The target was a protein of the Tir chaperone (CesT) family from Sphingomonadales, possibly a single domain of a longer chain. Its binding site was built largely from loops, bordered by strands and helices, and the binder was a nanobody (VHH).

Target sequence: MFPRIREITDAFGGRLRVSVEEHPSGALIVVERPDLGGRPRILLDGYGVDVLAGYIMSARLSVPQGLPDEHVDGMFATRFRLDLDPSAALVLSQEGAASLEIAAPFWDRLYAELCIVAAHARELTRRAEARIH

Starting nanobody sequence: EVQLVESGGGLVQPGRSLTLSCAASGFTVRYNLMGWYRQAPGKQRELVALISYESTSYADSVKGRFTISRDNAKNSIYLQMNSLRPEDTALYYCAKVSFLPDDPDEVKVLYWGQGTQVTVSS

This is the structural model for those sequences.
């Protein structure tokens, strides 16, 4: 079984954690900043992770021009936004939760970790479906 | 604009089967959390079945009898209802829903369809 928690650190002590949890409707992917007060977090399903990965790639190509917001529902209604001021960052938000800001230096490693966690999420969903059927 | 249009309701005898359809527009059903709800006369709406990007779930009262499914090419979801009972009589609604991030076992309805009537009587 693949590791359930992956953590990315930057040179300034920033930490971005990506983990997978089980849920009756499918695997949940949790993205959080455990280094910040309140430990803001966002919950996604496998579809939401795929959209986020694509949005990261689009954002890399669109700095400094900007990129339209992406609205993804899946299991959780989520908004992705590219902020360019004061510097490039993604802002992920869900109704009823704190926004999660992901600075550009995290983007390439986050993209790589999202691909790994998506594989774990598909395996957990496959196991859940097998138990139901 | 999000629209959900149910069809396929009707009058059926107990023990028979019926398939409900819900055609969606304004979003892609493949990627979204969708549900069927029902409301019997004088009762509150209740969740019957959910379908997510990767899985399905059912209310205990319908497990083994009802099946939710999706046809991505038609952007539609379905409810196959087998072994119908008089207590399944209700107005059935298609819904686009989401889980709450603070309590991911709780479901919030984002959009309702208009409903289709199912009546099970001899």

Residues are numbered sequentially along each chain, not by an antibody scheme. At the start, the nanobody's CDR3 set Phe99 between target loops His23–Gly26 and Gly74–Phe76, while its Lys96 formed a salt bridge with target Asp73. CDR1 met target Tyr47, Gly74 and Met75, and CDR2 met Ser25 and Thr125.

Each variant carried one edit and was compared with the best design so far, called the reference. All structures and binding effects here came from computation, not from experiment.

Benchmarked against the starting design, the Ser55Gly variant ranked about equally for predicted binding. In CDR2, the serine had rested against target Ser25 and hydrogen-bonded to its backbone, whereas glycine only grazed it. Those contacts apparently counted for little, and the starting design remained the reference.

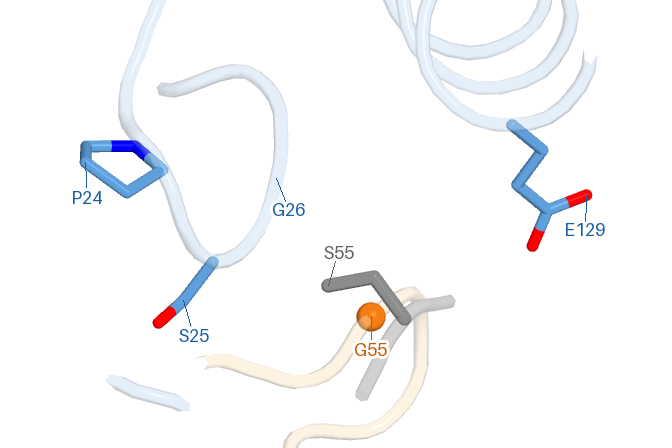
Ser55Gly is shown with the old side chain in gray, the new residue in orange, and target Pro24, Ser25, Gly26 and Glu129 in blue. Only one of the repeated predictions is pictured each time, with dashes for its possible hydrogen bonds; the discussion ignores those that don't recur across predictions.

With Asp105Tyr present in CDR3, the binder's hold was predicted to tighten. Aspartate had hardly reached target His23, but tyrosine lay against both His23 and Pro24, whose rings plausibly suited a larger, less polar neighbor. Binder Ser52 also settled against target Ser25, while Ser55 lost its hydrogen bond there. This variant became the reference.

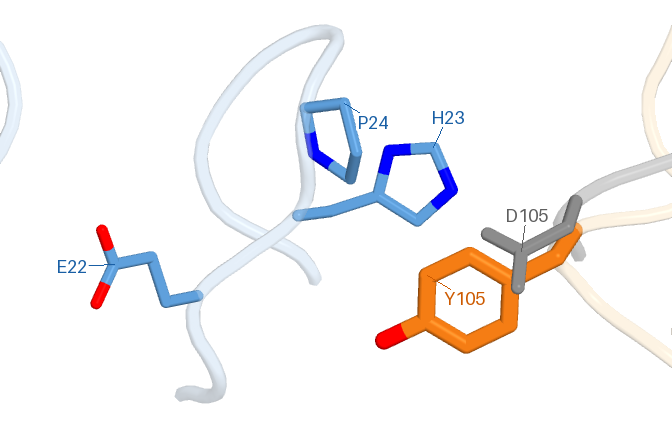
Asp105Tyr is shown beside target Glu22, His23 and Pro24.

As I read the prediction, Asn32Tyr in CDR1 was a large loss for binding. Asparagine had made only glancing contact with target Asp73 and Gly74. The tyrosine variant could not be placed reliably on the target, so a lack of room for the ring was no more than a guess. Asn32 stayed.

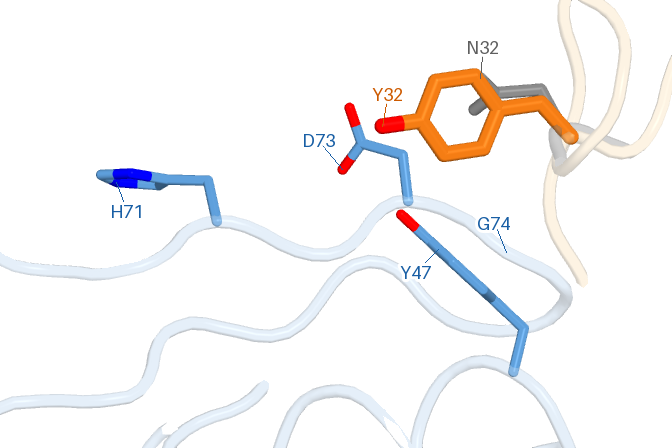
Asn32Tyr is shown with target Tyr47, His71, Asp73 and Gly74.

Ser98Asn in CDR3 probably improved binding, according to the modelling. Serine had merely brushed target Met75, Phe76 and Ala77, while the longer asparagine hydrogen-bonded to the backbone of Gly74, suggesting that its amide reached a partner the hydroxyl could not. Binder Tyr31 and Glu54 gained hydrogen bonds to the target backbone at Gly74 and Gly46, respectively, although Pro101 lost contact with target Ala97. The edit was carried forward.

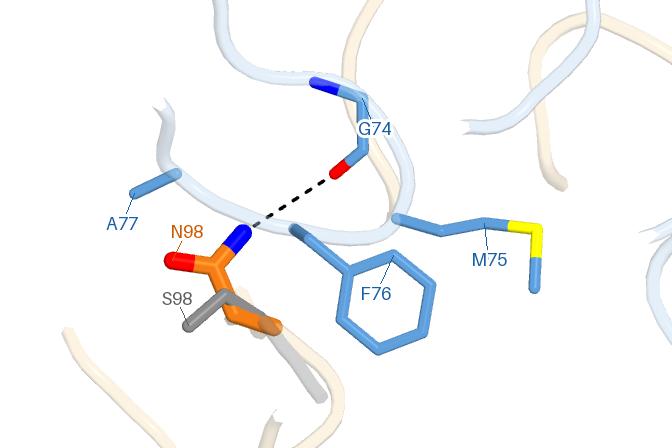
Ser98Asn is shown alongside target Gly74, Met75, Phe76 and Ala77.

Set against this new reference, the Tyr31Arg variant ranked lower for predicted binding. In CDR1, arginine preserved the tyrosine's contact with target Tyr47 and its backbone hydrogen bond with Gly74, and even added a hydrogen bond to Tyr47. The contacts alone did not explain the loss, though a flexible, charged chain may have been a poorer partner for an aromatic ring. Tyr31 was retained.

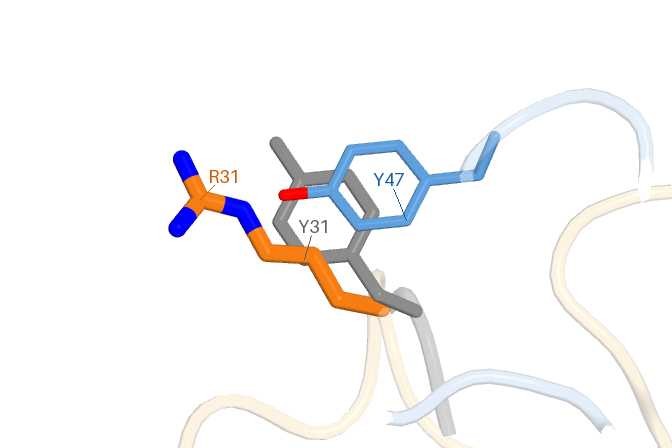
Tyr31Arg is shown next to target Tyr47.

Once Glu54Arg was present in CDR2, the binder's hold was expected to loosen sharply. Glutamate had hydrogen-bonded to target Thr125 and to the backbone of Ala27 and Gly46. Arginine still touched Thr125 but made none of these bonds, and the salt bridge from binder Lys108 to target Glu95 also disappeared. A long, positive hydrogen-bond donor presumably could not stand in for a negative acceptor, and the edit was dropped.

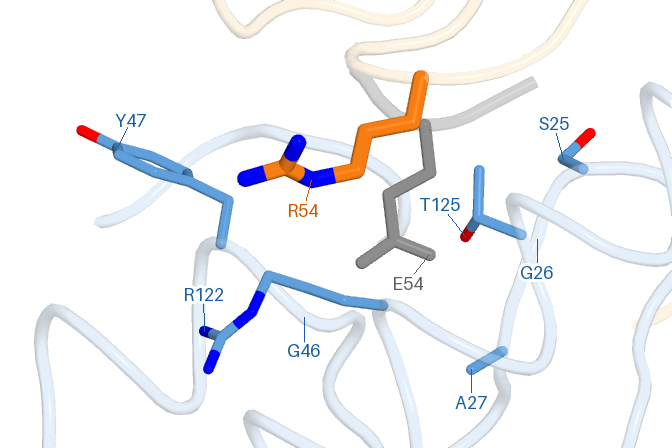
Glu54Arg is shown among target residues including Ala27, Gly46, Arg122 and Thr125.

Pro101Tyr in CDR3 amounted to a large loss in computed binding. Proline had leaned on target Gln94, with a hydrogen bond from its backbone to Arg41. Tyrosine kept that bond, bonded further to Arg41, and lay against Arg41, Leu43 and Ala97 in place of Gln94. Binder Tyr105 gained hydrogen bonds too, but Leu33 lost contact with target Met75 and Glu54 lost its bonds to the target backbone. Proline's rigid ring may have held a loop shape worth more than the added contacts, and it stayed in the reference.

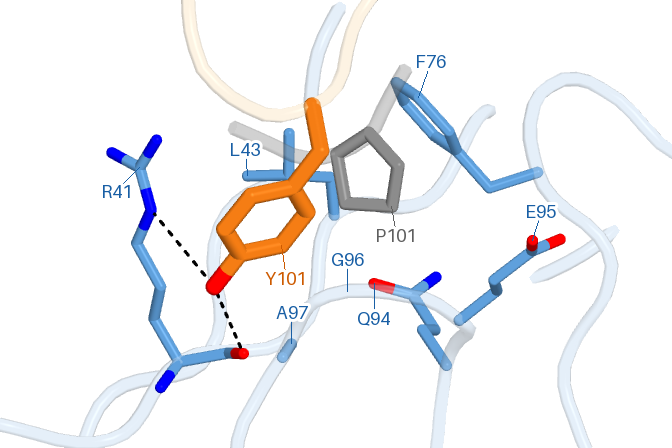
Pro101Tyr is shown with target residues including Arg41, Leu43, Gln94 and Ala97.

Phe99Tyr in CDR3 probably strengthened binding, going by the prediction. The ring kept its place among target His23, Ser25, Met75 and Phe76, and the backbone stayed bonded to that of Met75. Tyrosine added a hydrogen bond to Ser25, so its hydroxyl seemed to satisfy a polar edge of the pocket without spoiling the fit. Although binder Glu54 lost its bond to target Thr125, this variant became the reference.

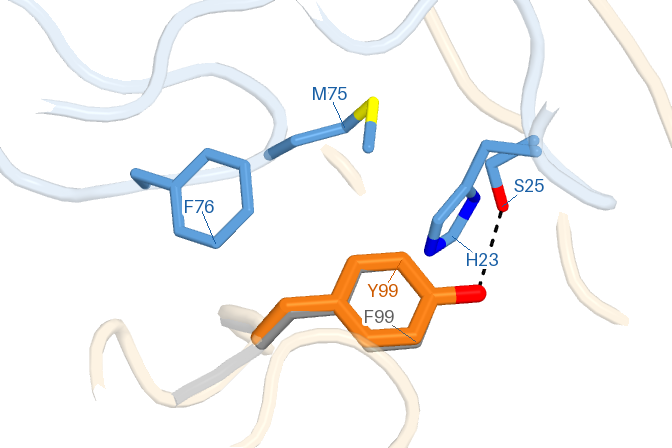
Phe99Tyr is shown amid target His23, Ser25, Met75 and Phe76.

Compared with that reference, the Val97Gly variant ranked higher for predicted binding. Neither residue did more than skim target Gly74, so the effect looked indirect. Binder Asn32 came against target Asp73, and Asn98 gained a hydrogen bond to Asp73 and contact with Phe76, while Leu33 and Pro104 drew away from target Met75 and Leu28, respectively. Removing a branched side chain may have let CDR3 settle differently. Gly97 was carried forward.

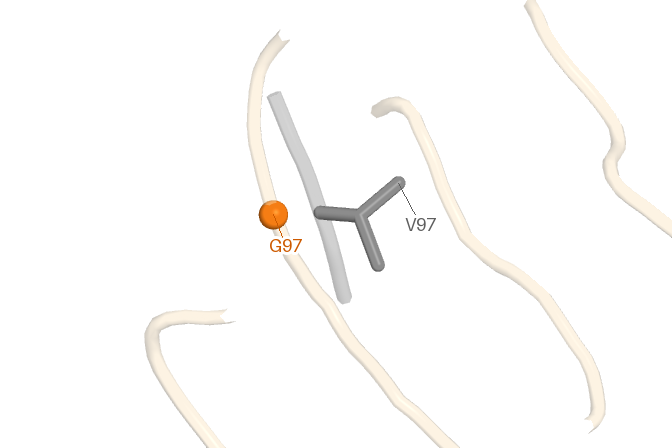
Val97Gly is shown with no target residue near enough to be drawn.

With Tyr105Met in place, the binder's modelled hold stayed about the same. Methionine covered target His23 and Pro24 as tyrosine had, although binder Ser52 no longer pressed against target Ser25. Taken with the earlier aspartate, this suggested that the position needed a sizeable uncharged side chain, aromatic or not. The reference kept Tyr105.

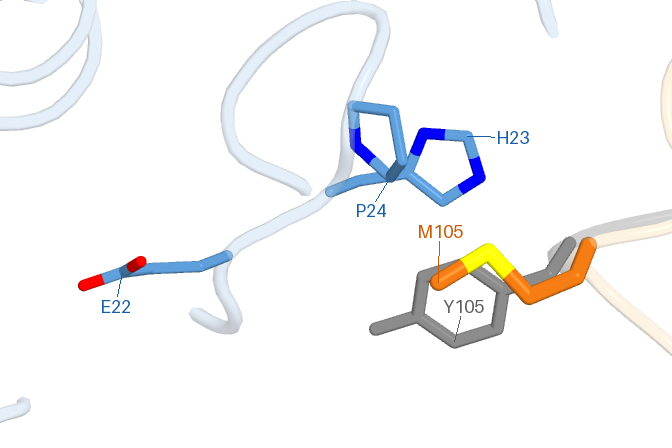
Tyr105Met is shown beside target Glu22, His23 and Pro24.

The way I read the modelling, Leu33Val in CDR1 was a loss for binding. Leucine had by now only light contact with target Ser25, Gly74 and Met75, and valine actually sat more closely against Met75. However, binder Asn98 lost its contact with target Phe76, so the cost may have come through the neighboring CDR3. Leu33 stayed.

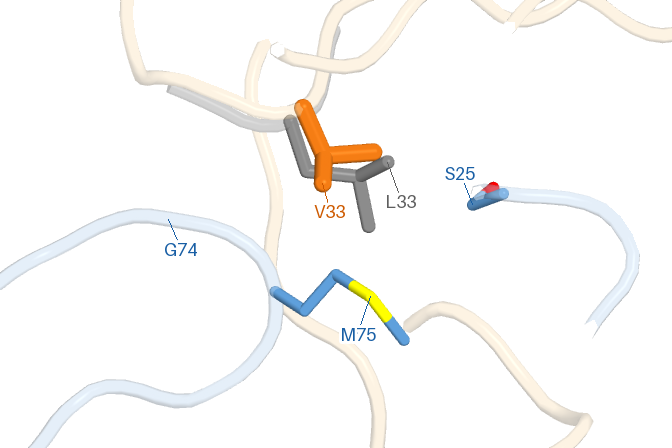
Leu33Val is shown with target Ser25, Gly74 and Met75.

Ser57Asp in CDR2 probably made no difference to binding, as computed. Serine had sat at the fringe of target Pro24 and Ser25. Aspartate made closer contact with Pro24, while binder Ser52 eased away from target Ser25. The new charge found no salt-bridge partner, and the reference was unchanged.

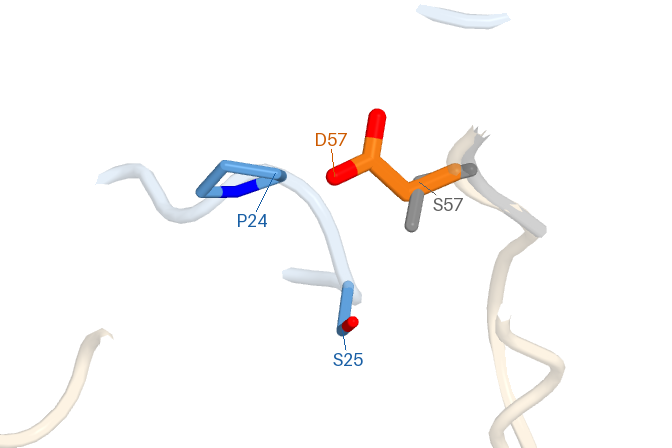
Ser57Asp is shown near target Pro24 and Ser25.

Benchmarked against the reference, the Asn98Leu variant ranked lower for predicted binding. Asparagine had hydrogen-bonded to target Asp73 and the Gly74 backbone while resting on Phe76 and Ala77. Leucine, similar in size but without a polar group, made only faint contacts, and binder Lys96 lost its salt bridge with Asp73. New bonds from binder Ser55 to the target backbone evidently did not compensate, and Asn98 was kept.

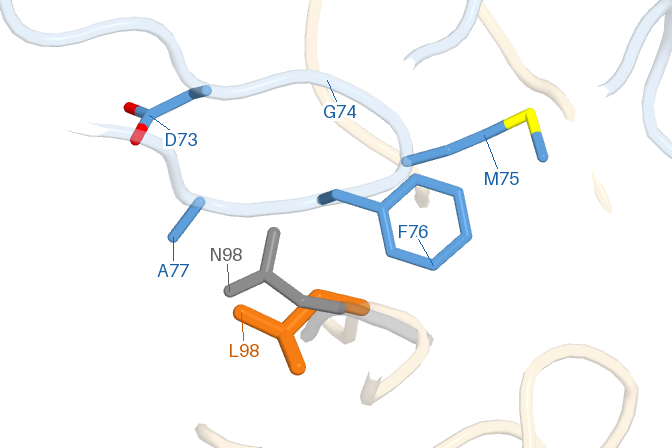
Asn98Leu is shown along the target stretch from Asp73 to Ala77.

Given Ser52Gly in CDR2, the binder's hold was predicted to loosen. Serine had nestled against target Ser25 and hydrogen-bonded to its backbone, whereas glycine had no lasting contact with the target. Binder Ser55 picked up bonds to the backbone of target Ser25 and Gly26, but Ser52 appeared to be the more useful anchor on that loop. The edit was set aside.

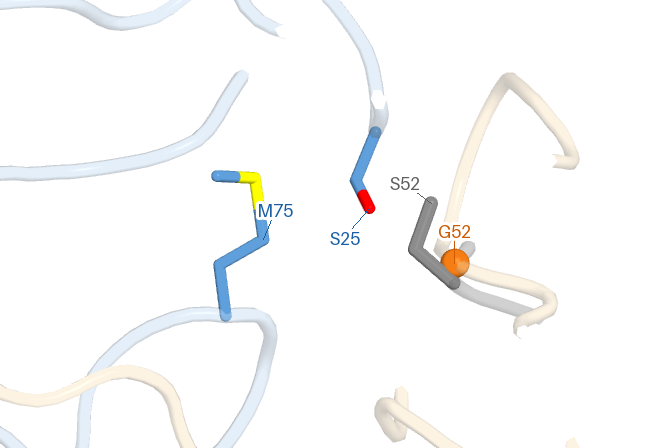
Ser52Gly is shown with target Ser25 and Met75.

Leu33Tyr came out as a large loss for modelled binding. Tyrosine pressed on target Ser25, which leucine had only brushed, and binder Ser55 gained a bond to that residue's backbone. As with valine, binder Asn98 lost contact with target Phe76. Since both a smaller and a larger residue fared worse, leucine's shape probably suited the space available, and it was retained.

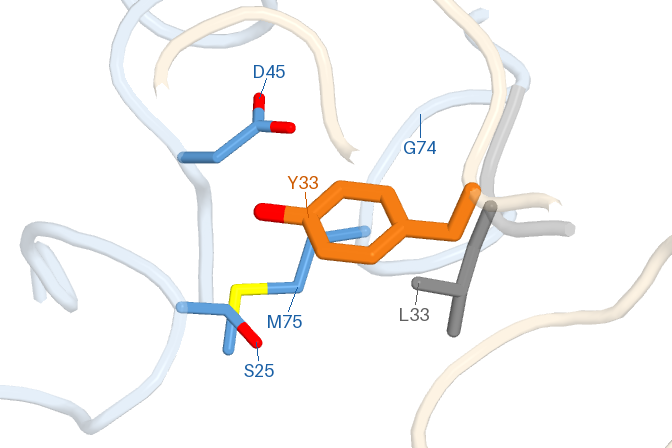
Leu33Tyr is shown with target Ser25, Asp45, Gly74 and Met75.

Tyr31Phe probably left binding as it was, by the prediction. Phenylalanine lay against target Tyr47 just as tyrosine had. Together with the arginine result, this suggested that the ring mattered and the hydroxyl was dispensable. The reference kept Tyr31.

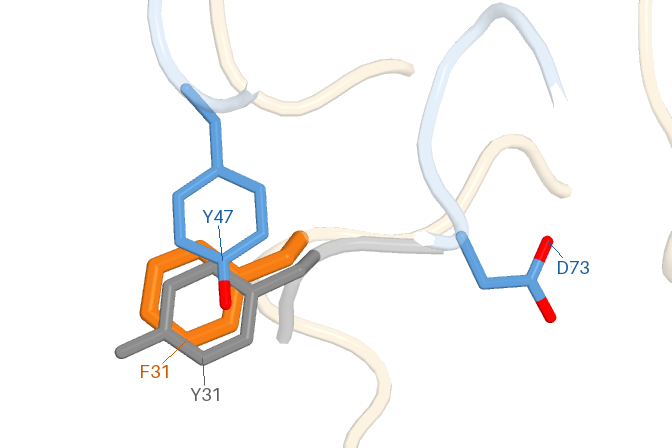
Tyr31Phe is shown beside target Tyr47 and Asp73.

Judged against the reference, the Asn98Phe variant ranked lower for computed binding. Phenylalanine maintained contact with target Phe76 and Ala77 and reached Glu95, but gave up the hydrogen bonds to Asp73 and Gly74. The salt bridge from binder Lys96 to Asp73 broke, as it had with leucine. Nonpolar bulk seemed a poor substitute for this polar network, and Asn98 stayed.

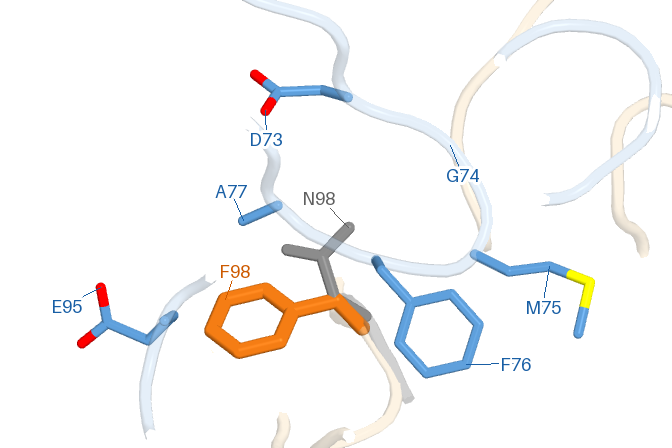
Asn98Phe is shown with target residues including Asp73, Gly74, Phe76, Ala77 and Glu95.

The best design overall combined Val97Gly, Ser98Asn, Phe99Tyr and Asp105Tyr, all in CDR3. It ranked far above the starting design for predicted binding, and its interface was modelled with confidence.

Final nanobody sequence: EVQLVESGGGLVQPGRSLTLSCAASGFTVRYNLMGWYRQAPGKQRELVALISYESTSYADSVKGRFTISRDNAKNSIYLQMNSLRPEDTALYYCAKGNYLPDDPYEVKVLYWGQGTQVTVSS

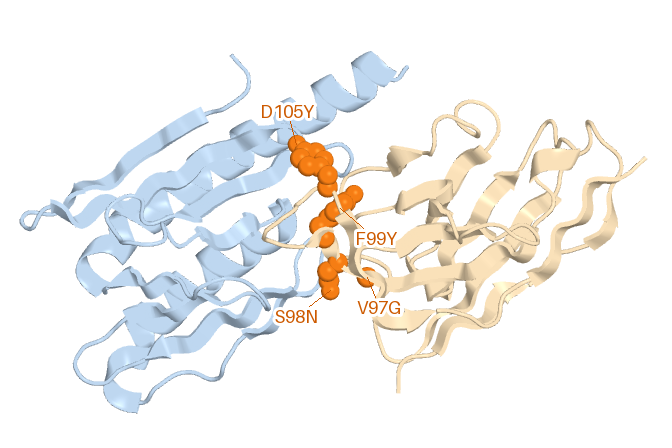
The whole final complex is shown with the target in pale blue, the binder in pale orange, and the side chains that differ from the start as orange spheres.

Against this target, the predictions favored a CDR3 that engaged both the His23–Gly26 loop and the Asp73–Ala77 stretch. Binder position 99 did best with tyrosine, whose ring sat between them and whose hydroxyl could bond to target Ser25. Position 98 favored asparagine, able to hydrogen-bond to target Asp73 and Gly74, with glycine preferred to valine beside it at 97. Position 105 favored a large uncharged side chain, tyrosine or methionine, over target His23 and Pro24. Around this core, the favored binder had an aromatic ring at 31 against target Tyr47, leucine at 33, serine at 52 for the target's Ser25 backbone, glutamate at 54 and proline at 101. Positions 55 and 57 tolerated the edits tried.

The predictions weighed most heavily against tyrosine at binder positions 32, 33 and 101 and against charge reversal at 54. They also disfavored arginine at 31, valine at 33, glycine at 52 and nonpolar residues at 98. In general, they favored side chains that fitted the target while preserving the polar network around them, and added contacts alone were no assurance of better predicted binding.